# Mutations at the interface between a minibinder and a hydroxymyristoyl-ACP dehydratase

The binder covered a largely hydrophobic surface on a hydroxymyristoyl-ACP dehydratase from Micromonosporaceae, made up of a helix face, an exposed strand and the loops beside them. Every structure and every effect on binding described here was computed, and none was measured.

Target sequence: MTSRTSPECATTARIELTRASDDEIVARVRPDRADPVFAGHYPGFPLLPGVHIVEYVHRAVLAAAPTVVLAELVYCRFLRAIDLDDELVIKVRRDGELCHGTVTVSDAPAAEVVLRYRNGGD

Starting binder sequence: MREEYKLKIRRYQLSDDKALEVYLLENGDVYIHLVDISDPDNPRILSEYYFSKDDYDNEFIFYII

This is the structural model for those sequences.
Amino acid sequence: MTSRTSPECATTARIELTRASDDEIVARVRPDRADPVFAGHYPGFPLLPGVHIVEYVHRAVLAAAPTVVLAELVYCRFLRAIDLDDELVIKVRRDGELCHGTVTVSDAPAAEVVLRYRNGGD
Amino acid sequence: MREEYKLKIRRYQLSDDKALEVYLLENGDVYIHLVDISDPDNPRILSEYYFSKDDYDNEFIFYII
């Protein structure tokens, strides 16, 4: 019997890609209450950690462009707390190597994330 | 001048090979490192993003990290 070391999982939330074009990606995400990220954030009032939104944006990019490689977190800004019952709309504008993500909840800005990618060898 | 003590608060795994590591400094500032974790014995910092405490409300840091 081998002990299995699981990596700390990427989010269990489902990313629903609703638009993907050469220069724009739109996705929807509902946080998953079972996601282990909420165990420490915070008992009794679970909230999505703002930095965790970077993962959602990255996964939206990968859903539309699965061969790119994340090279840099260029910028992030977290504008409001996100409840587990919220639905996030992620819009990514692609500009060369840069992906400019904006995240809204009920049409209100919640986060801005800029990521730099390079093409994968695959 | 020496770097203040960094306390690693959290690691947010983005994928099998990438993670974000969040550090809170004693002065209230925050570093976020993008880290290549493809070799768990040899993690490598790819980039670093810096939050000044002046860029956010002290209560709001509670929701960021």

The 65-residue binder had four strands and a helix. Its first two strands lay against the target helix around V51, its third and fourth met the target strand running from L70 to F78, and its helix reached the neighbouring loops. Each round mutated the best design so far.

## The target helix and its surroundings

Round 1 introduced K6→F/L14→F/S47→K, and the variant was predicted to bind far more weakly than the starting design. Binder L14 had rested against target E55, while binder S47 had touched target E72 and hydrogen-bonded to the backbone of target L73. Binder K6 had no consistent partner. The variant could not be placed reliably on the target, so its contacts were unknown.

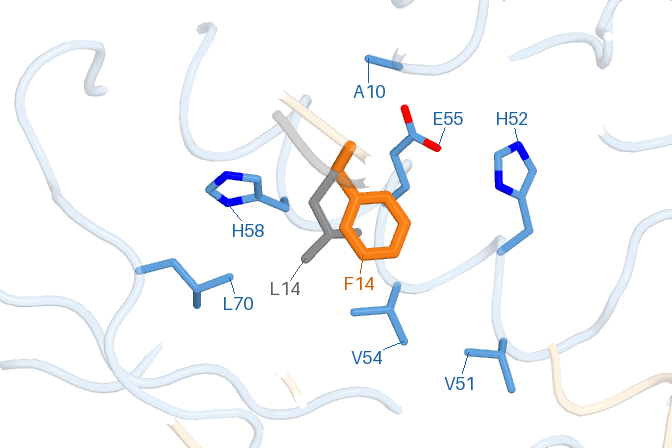
L14→F is laid onto the earlier design's pose, with the old side chain gray, the new one orange, and target residues, including V54, E55 and H58, blue. In every panel, a dashed line is a polar contact in that particular model; the description keeps to bonds found in a majority of the models.

In round 2, L14→P/L46→S/Y49→S gave a much poorer predicted binder with no dependable pose. Binder Y49 had lain along target L73 to C76 and hydrogen-bonded to the C76 backbone, whereas binder L46 had only grazed target L70 and A71. Serine would remove most of that packing surface, and proline may have disrupted the binder's first strand.

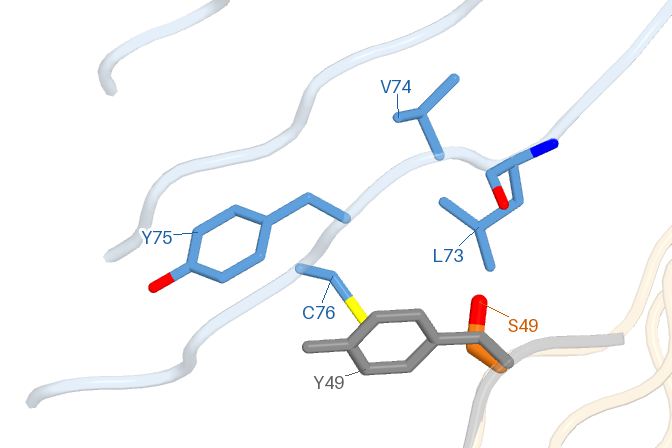
Y49→S is overlaid on the earlier pose beside target L73, V74, Y75 and C76.

For Y12→R/S47→A/I64→V, in round 3, the predicted effect was strongly negative. Binder Y12 had contacted target V37, P49, V51 and H52, a mostly nonpolar patch that may have accommodated arginine poorly. Binder I64 had touched target F78 and formed backbone hydrogen bonds with target G50 and V51. No trustworthy pose emerged, and the three effects could not be separated.

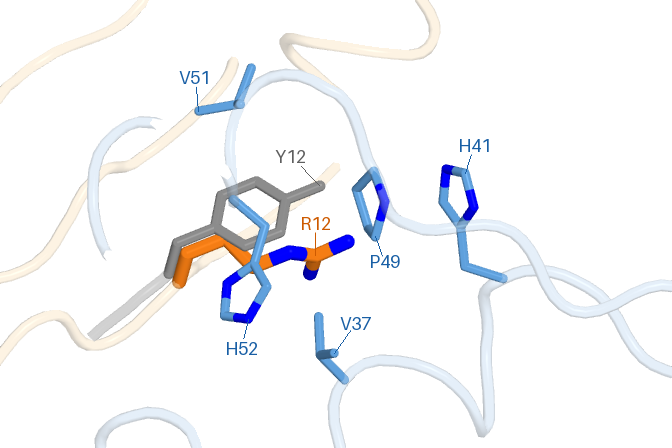
Y12→R is overlaid on the earlier pose near target V37, P49, V51 and H52.

Round 4 tested L14→Y alone, which was far inferior by the score. Replacing the leucine beside target E55 was enough to leave the binder's placement uncertain. A large, rigid ring probably fitted this part of the target helix less well than a compact aliphatic side chain.

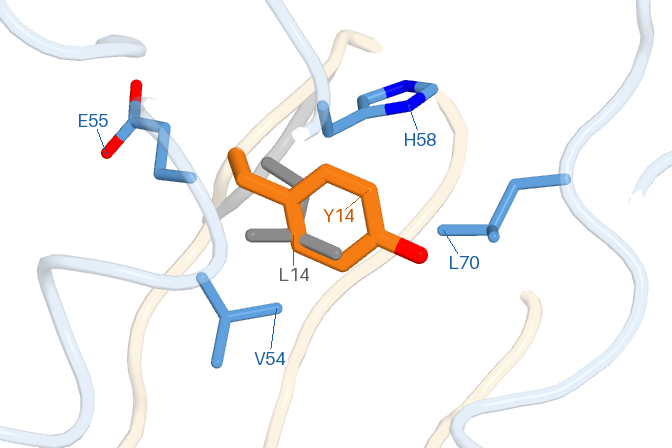
L14→Y is shown on the earlier pose with target V54, E55, H58 and L70.

The round 5 variant, Y12→V/L14→H/Y63→N, was predicted to bind much more weakly and had no reliable pose. Besides altering two residues facing the target helix, it shortened binder Y63, which had contacted target L47 and A81 and shared a backbone hydrogen bond with target G50. Asparagine could in principle keep that bond, but not the ring's packing.

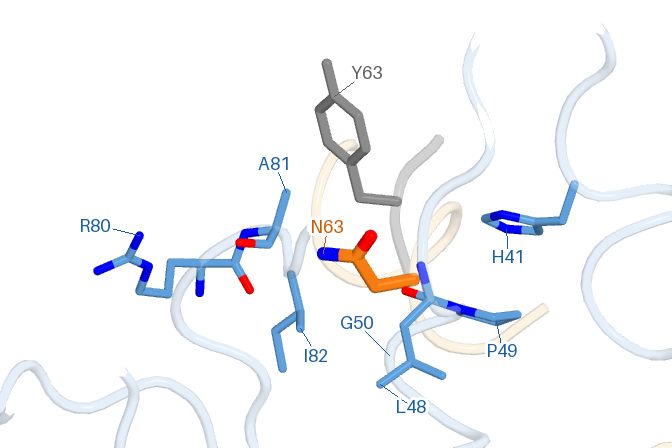
Y63→N is shown on the earlier pose near target G50, R80 and A81.

## The target strand and flanking loops

K18→Y, in round 6, made a poorer predicted binder. Binder K18 had only brushed target V69 and L70, yet with tyrosine the complex could not be modelled with confidence. Such light contacts did not explain the loss.

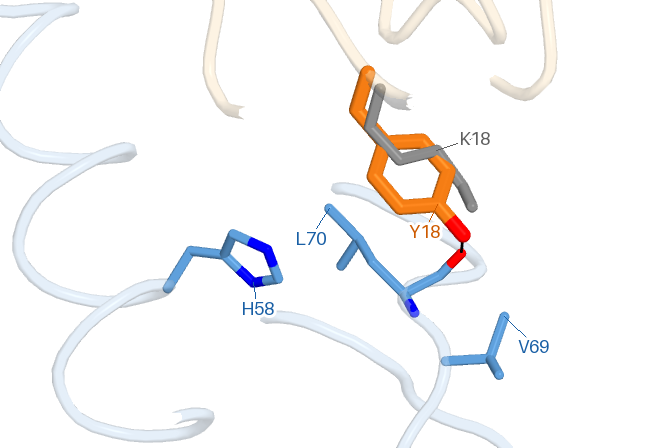
K18→Y is shown with target H58, V69 and L70.

Round 7 combined L34→V/F60→Y/I64→S, with a large negative predicted effect. Binder L34 had contacted target L70 and E72, binder F60 had covered target F78, L79 and R80, and binder I64 had also met F78. The new pose was unresolved, but smaller residues at 34 and 64 may have removed useful hydrophobic packing.

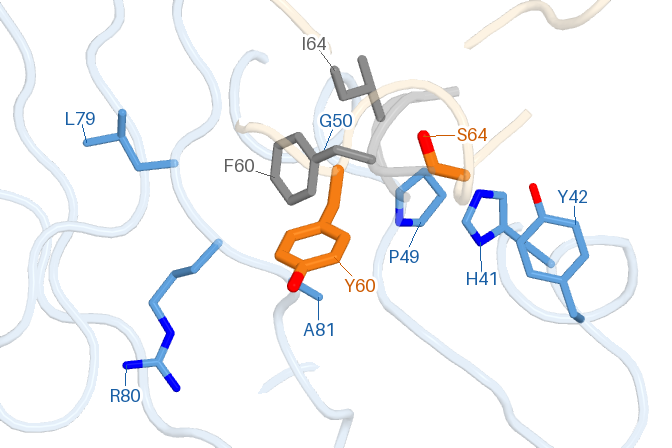
I64→S and F60→Y are overlaid on the earlier pose near target G50, L79, R80 and A81.

## The patches around target V51 and F78

In round 8, Y12→I/V30→I/S47→K/K53→P was far inferior by the score and gave no credible pose. Binder V30 and K53 had made no lasting target contacts, although mutating them could have affected the fold. The changes facing target V51 and E72, at binder positions 12 and 47, were also possible causes.

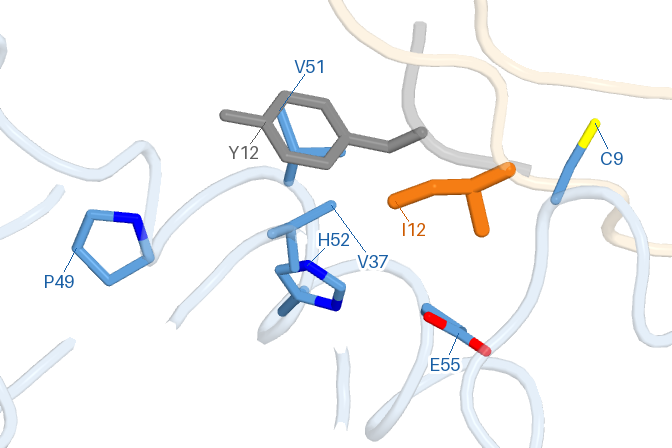
Y12→I is shown among target V37, P49, V51, H52 and E55.

In round 9, Y12→V alone was predicted to bind more tightly and became the best design so far. Valine kept target V51 and H52, gave up target V37 and P49, and reached target E55. Binder R10 gained packing against target P49 and V51, and binder L34 against target A71, although hydrogen bonds to the target backbone at C76 and V51 disappeared. The smaller, strand-favoring residue may have let the sheet settle better. Its presence in round 5 suggested that the accompanying mutations had caused that loss.

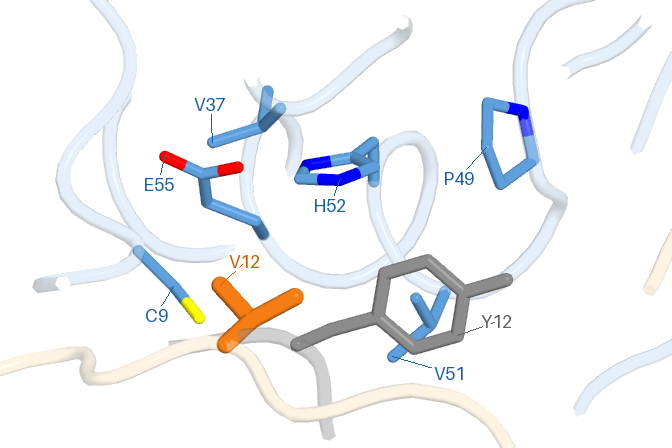
Y12→V is shown among target V37, P49, V51, H52 and E55.

Round 10 added E3→Y/Q13→K/D54→E/F60→Y, giving a better predicted binder, and all four mutations were carried forward. Binder positions 3 and 54 stayed clear of the target, and position 13 lost a faint contact with target E8 to A10. Binder Y60 merely grazed target L79, where phenylalanine had covered F78 to R80. Binder F62 regained a contact with target Y42 lost in round 9, while binder Y63 left target L47. These contacts did not readily account for the gain.

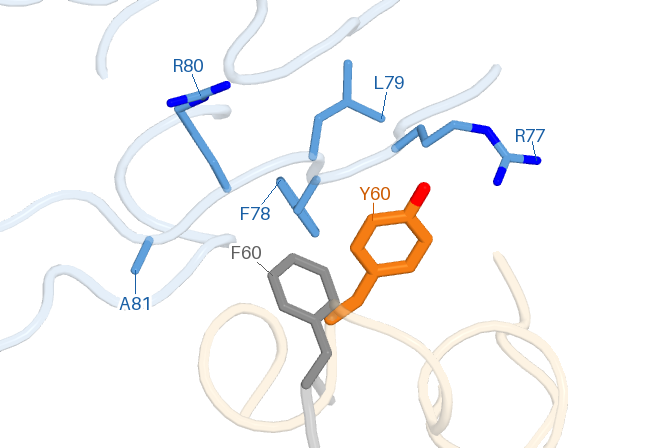
F60→Y is shown beside target F78, L79 and R80.

The reversions Y3→E/V12→Y/K13→Q/Y60→F, in round 11, had a strongly negative predicted effect. Binder Y12 and F60 recovered contacts with target V37 and F78 respectively, and binder Q13 formed a backbone hydrogen bond with target A10. However, the pose shifted, binder R10 left target P49 and V51, and binder L14 left target H58. Round 9 suggested that tyrosine at 12 was partly responsible.

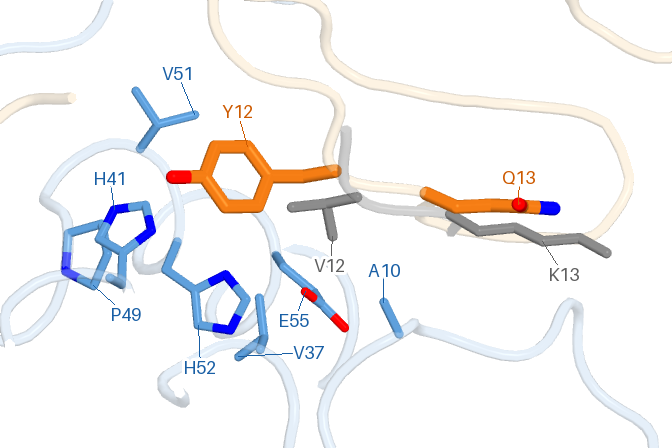
V12→Y and K13→Q are shown with target A10, V37, V51, H52 and E55.

## The loops around target Y42 and A81

With L14→N/S47→N/F62→V/Y63→W, the round 12 variant was predicted to bind far more weakly and could not be positioned confidently. In the best design so far, binder L14 contacted target E55 and H58, binder F62 met target Y42, and binder Y63 lay across target F78 to A81. A polar residue at 14 or a bulkier ring at 63 could have disturbed this arrangement.

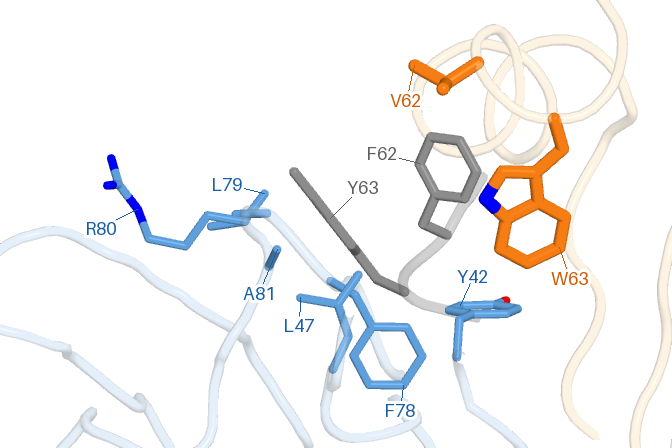
Y63→W and F62→V are overlaid on the earlier pose near target Y42, L47, F78 and A81.

Round 13 brought I9→K/V12→L/Y49→V/F62→G, which left predicted binding about the same and was not kept. Binder position 9 remained outside the interface, and leucine at 12 kept valine's partners. Binder V49 retained target L73, Y75 and C76 but not V74, and binder G62 lost target Y42. Binder K18 gained a hydrogen bond to the target L70 backbone, while binder I65 lost one to target H41. Unless opposing effects cancelled, neither aromatic ring was essential.

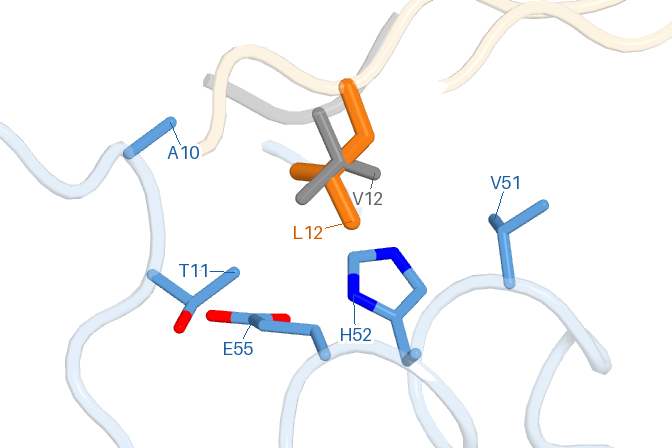
V12→L is shown with target V51, H52 and E55.

K6→M/Y23→W/F62→K, in round 14, was roughly equal by the score and was also set aside. Binder positions 6 and 23 had no stable target contact before or after, and lysine at 62 only skimmed target Y42. This again suggested that the phenylalanine's packing there contributed little.

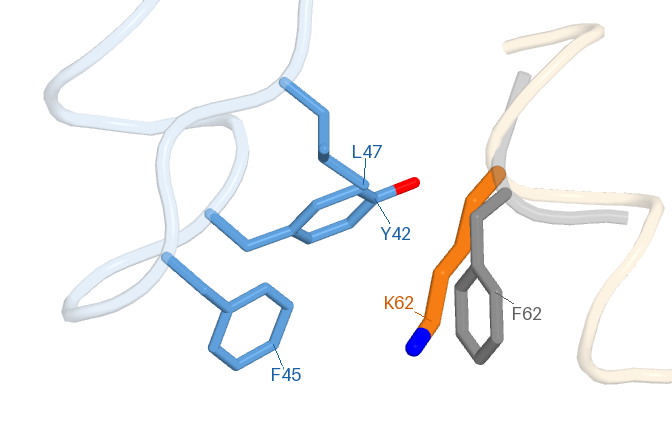
F62→K is shown near target Y42, F45 and L47.

In round 15, L34→M/Y60→I/Y63→F produced a much poorer predicted binder. Methionine kept target L70, A71 and E72, and isoleucine lightly touched target F78 instead of L79. Binder F63 preserved the backbone bond to target G50 but lost target L79, and binder L14 lost target H58. Loss of the hydroxyl at 63 may have mattered, but no mutation was isolated, and new contacts, including the bond from binder K18 to target L70, did not compensate.

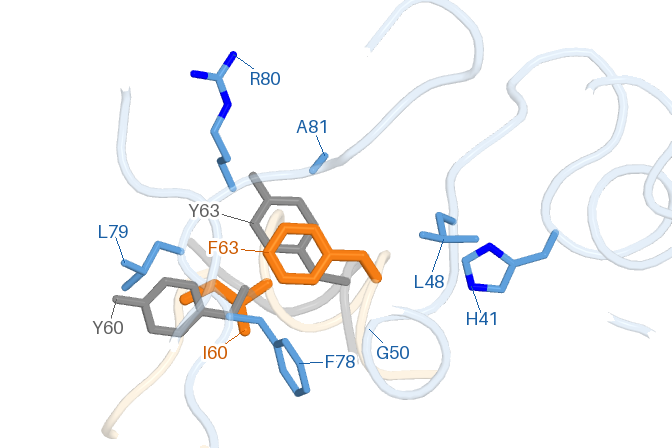
Y63→F and Y60→I are shown with target G50, F78, L79, R80 and A81.

## The binder's fourth strand

Round 16 tested F51→W, and the predicted effect was negative. Binder F51 had contacted target C76 and F78, whereas tryptophan retained only F78. Binder L20 also left target V51, and binder I65 lost its bond to target H41, suggesting that the larger ring disturbed the fit beyond its own site.

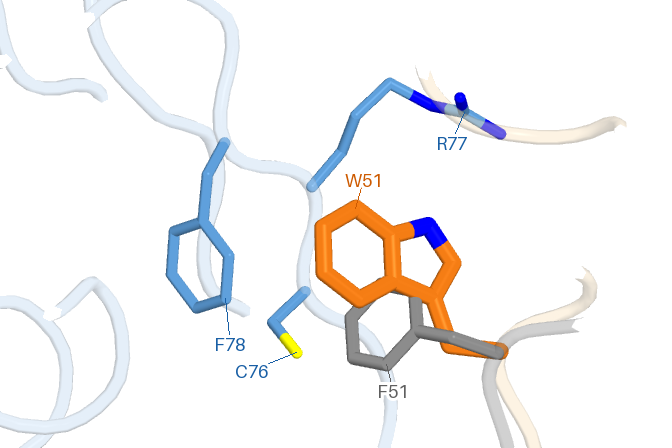
F51→W is shown beside target C76, R77 and F78.

The round 17 set, V12→S/S47→K/Y49→M/F62→Y, was predicted to bind much more weakly, with no dependable pose. Serine may have been too small and polar to replace valine against target V51. Lysine at binder 47, despite the nearby acidic target E72, again accompanied a large loss. Binder positions 49 and 62, facing target Y75 and Y42 respectively, had tolerated other replacements and seemed less likely causes.

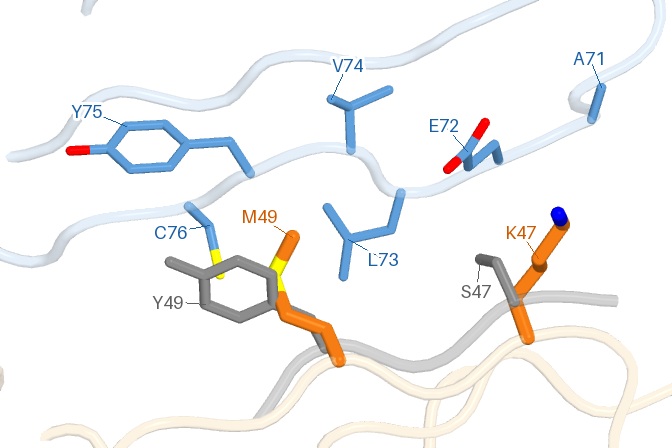
Y49→M and S47→K are shown along target A71 to C76.

Round 18 introduced Y23→W/Y49→V/I65→L, which was superior by the score and was kept. Binder W23 made no regular target contact, and binder V49 held target L73, Y75 and C76 while releasing V74. Binder L65 only brushed target H41 and P49, without the former backbone hydrogen bond to H41. Binder K18 again bonded to the target L70 backbone, as it had without overall gain in rounds 13 and 15. Valine may have suited the strand, but the contacts could not assign the improvement to one mutation.

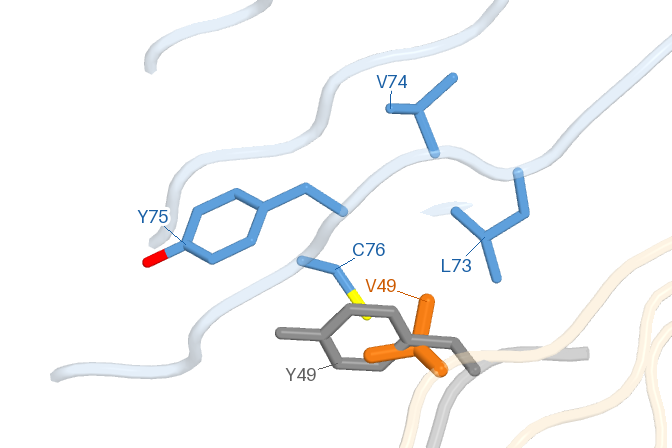
Y49→V is shown beside target L73, V74, Y75 and C76.

## The interface as a whole

The round 18 design was the best overall, with a confidently modelled interface and far tighter predicted binding than the start. It carried E3→Y/Y12→V/Q13→K/Y23→W/Y49→V/D54→E/F60→Y/I65→L.

Final binder sequence: MRYEYKLKIRRVKLSDDKALEVWLLENGDVYIHLVDISDPDNPRILSEVYFSKEDYDNEYIFYIL

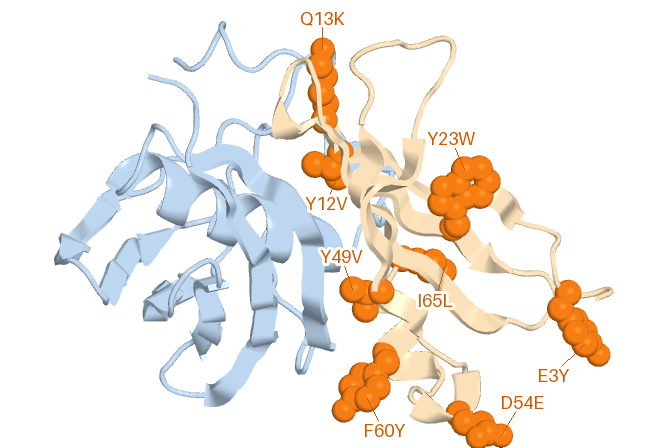
The whole final complex is shown with the target pale blue, the binder pale orange, and side chains that differ from the start as orange spheres.

Against the target helix, the predictions favored compact aliphatic side chains: valine, or possibly leucine, at binder 12 facing target V51, H52 and E55, and leucine at binder 14 facing target E55 and H58. Binder L20, V22, I32 and L34 extended this hydrophobic surface toward the target strand, and binder R10 rested on target P49.

Along that strand, the favored design used binder K18 and S47 to hydrogen-bond to the target backbone at L70 and L73, with binder V49 and F51 supplying nonpolar packing. Binder I64 met target F78, and binder Y63 covered target L79 to A81 while hydrogen-bonding to the target backbone at G50 and A81. Binder position 62 appeared permissive.

The predictions most directly disfavored added aromatic bulk, namely tyrosine at binder 12, 14 or 18 and tryptophan at 51. They also favored leaving binder L34, S47, Y63 and I64 unchanged, although that evidence came only from combined mutations.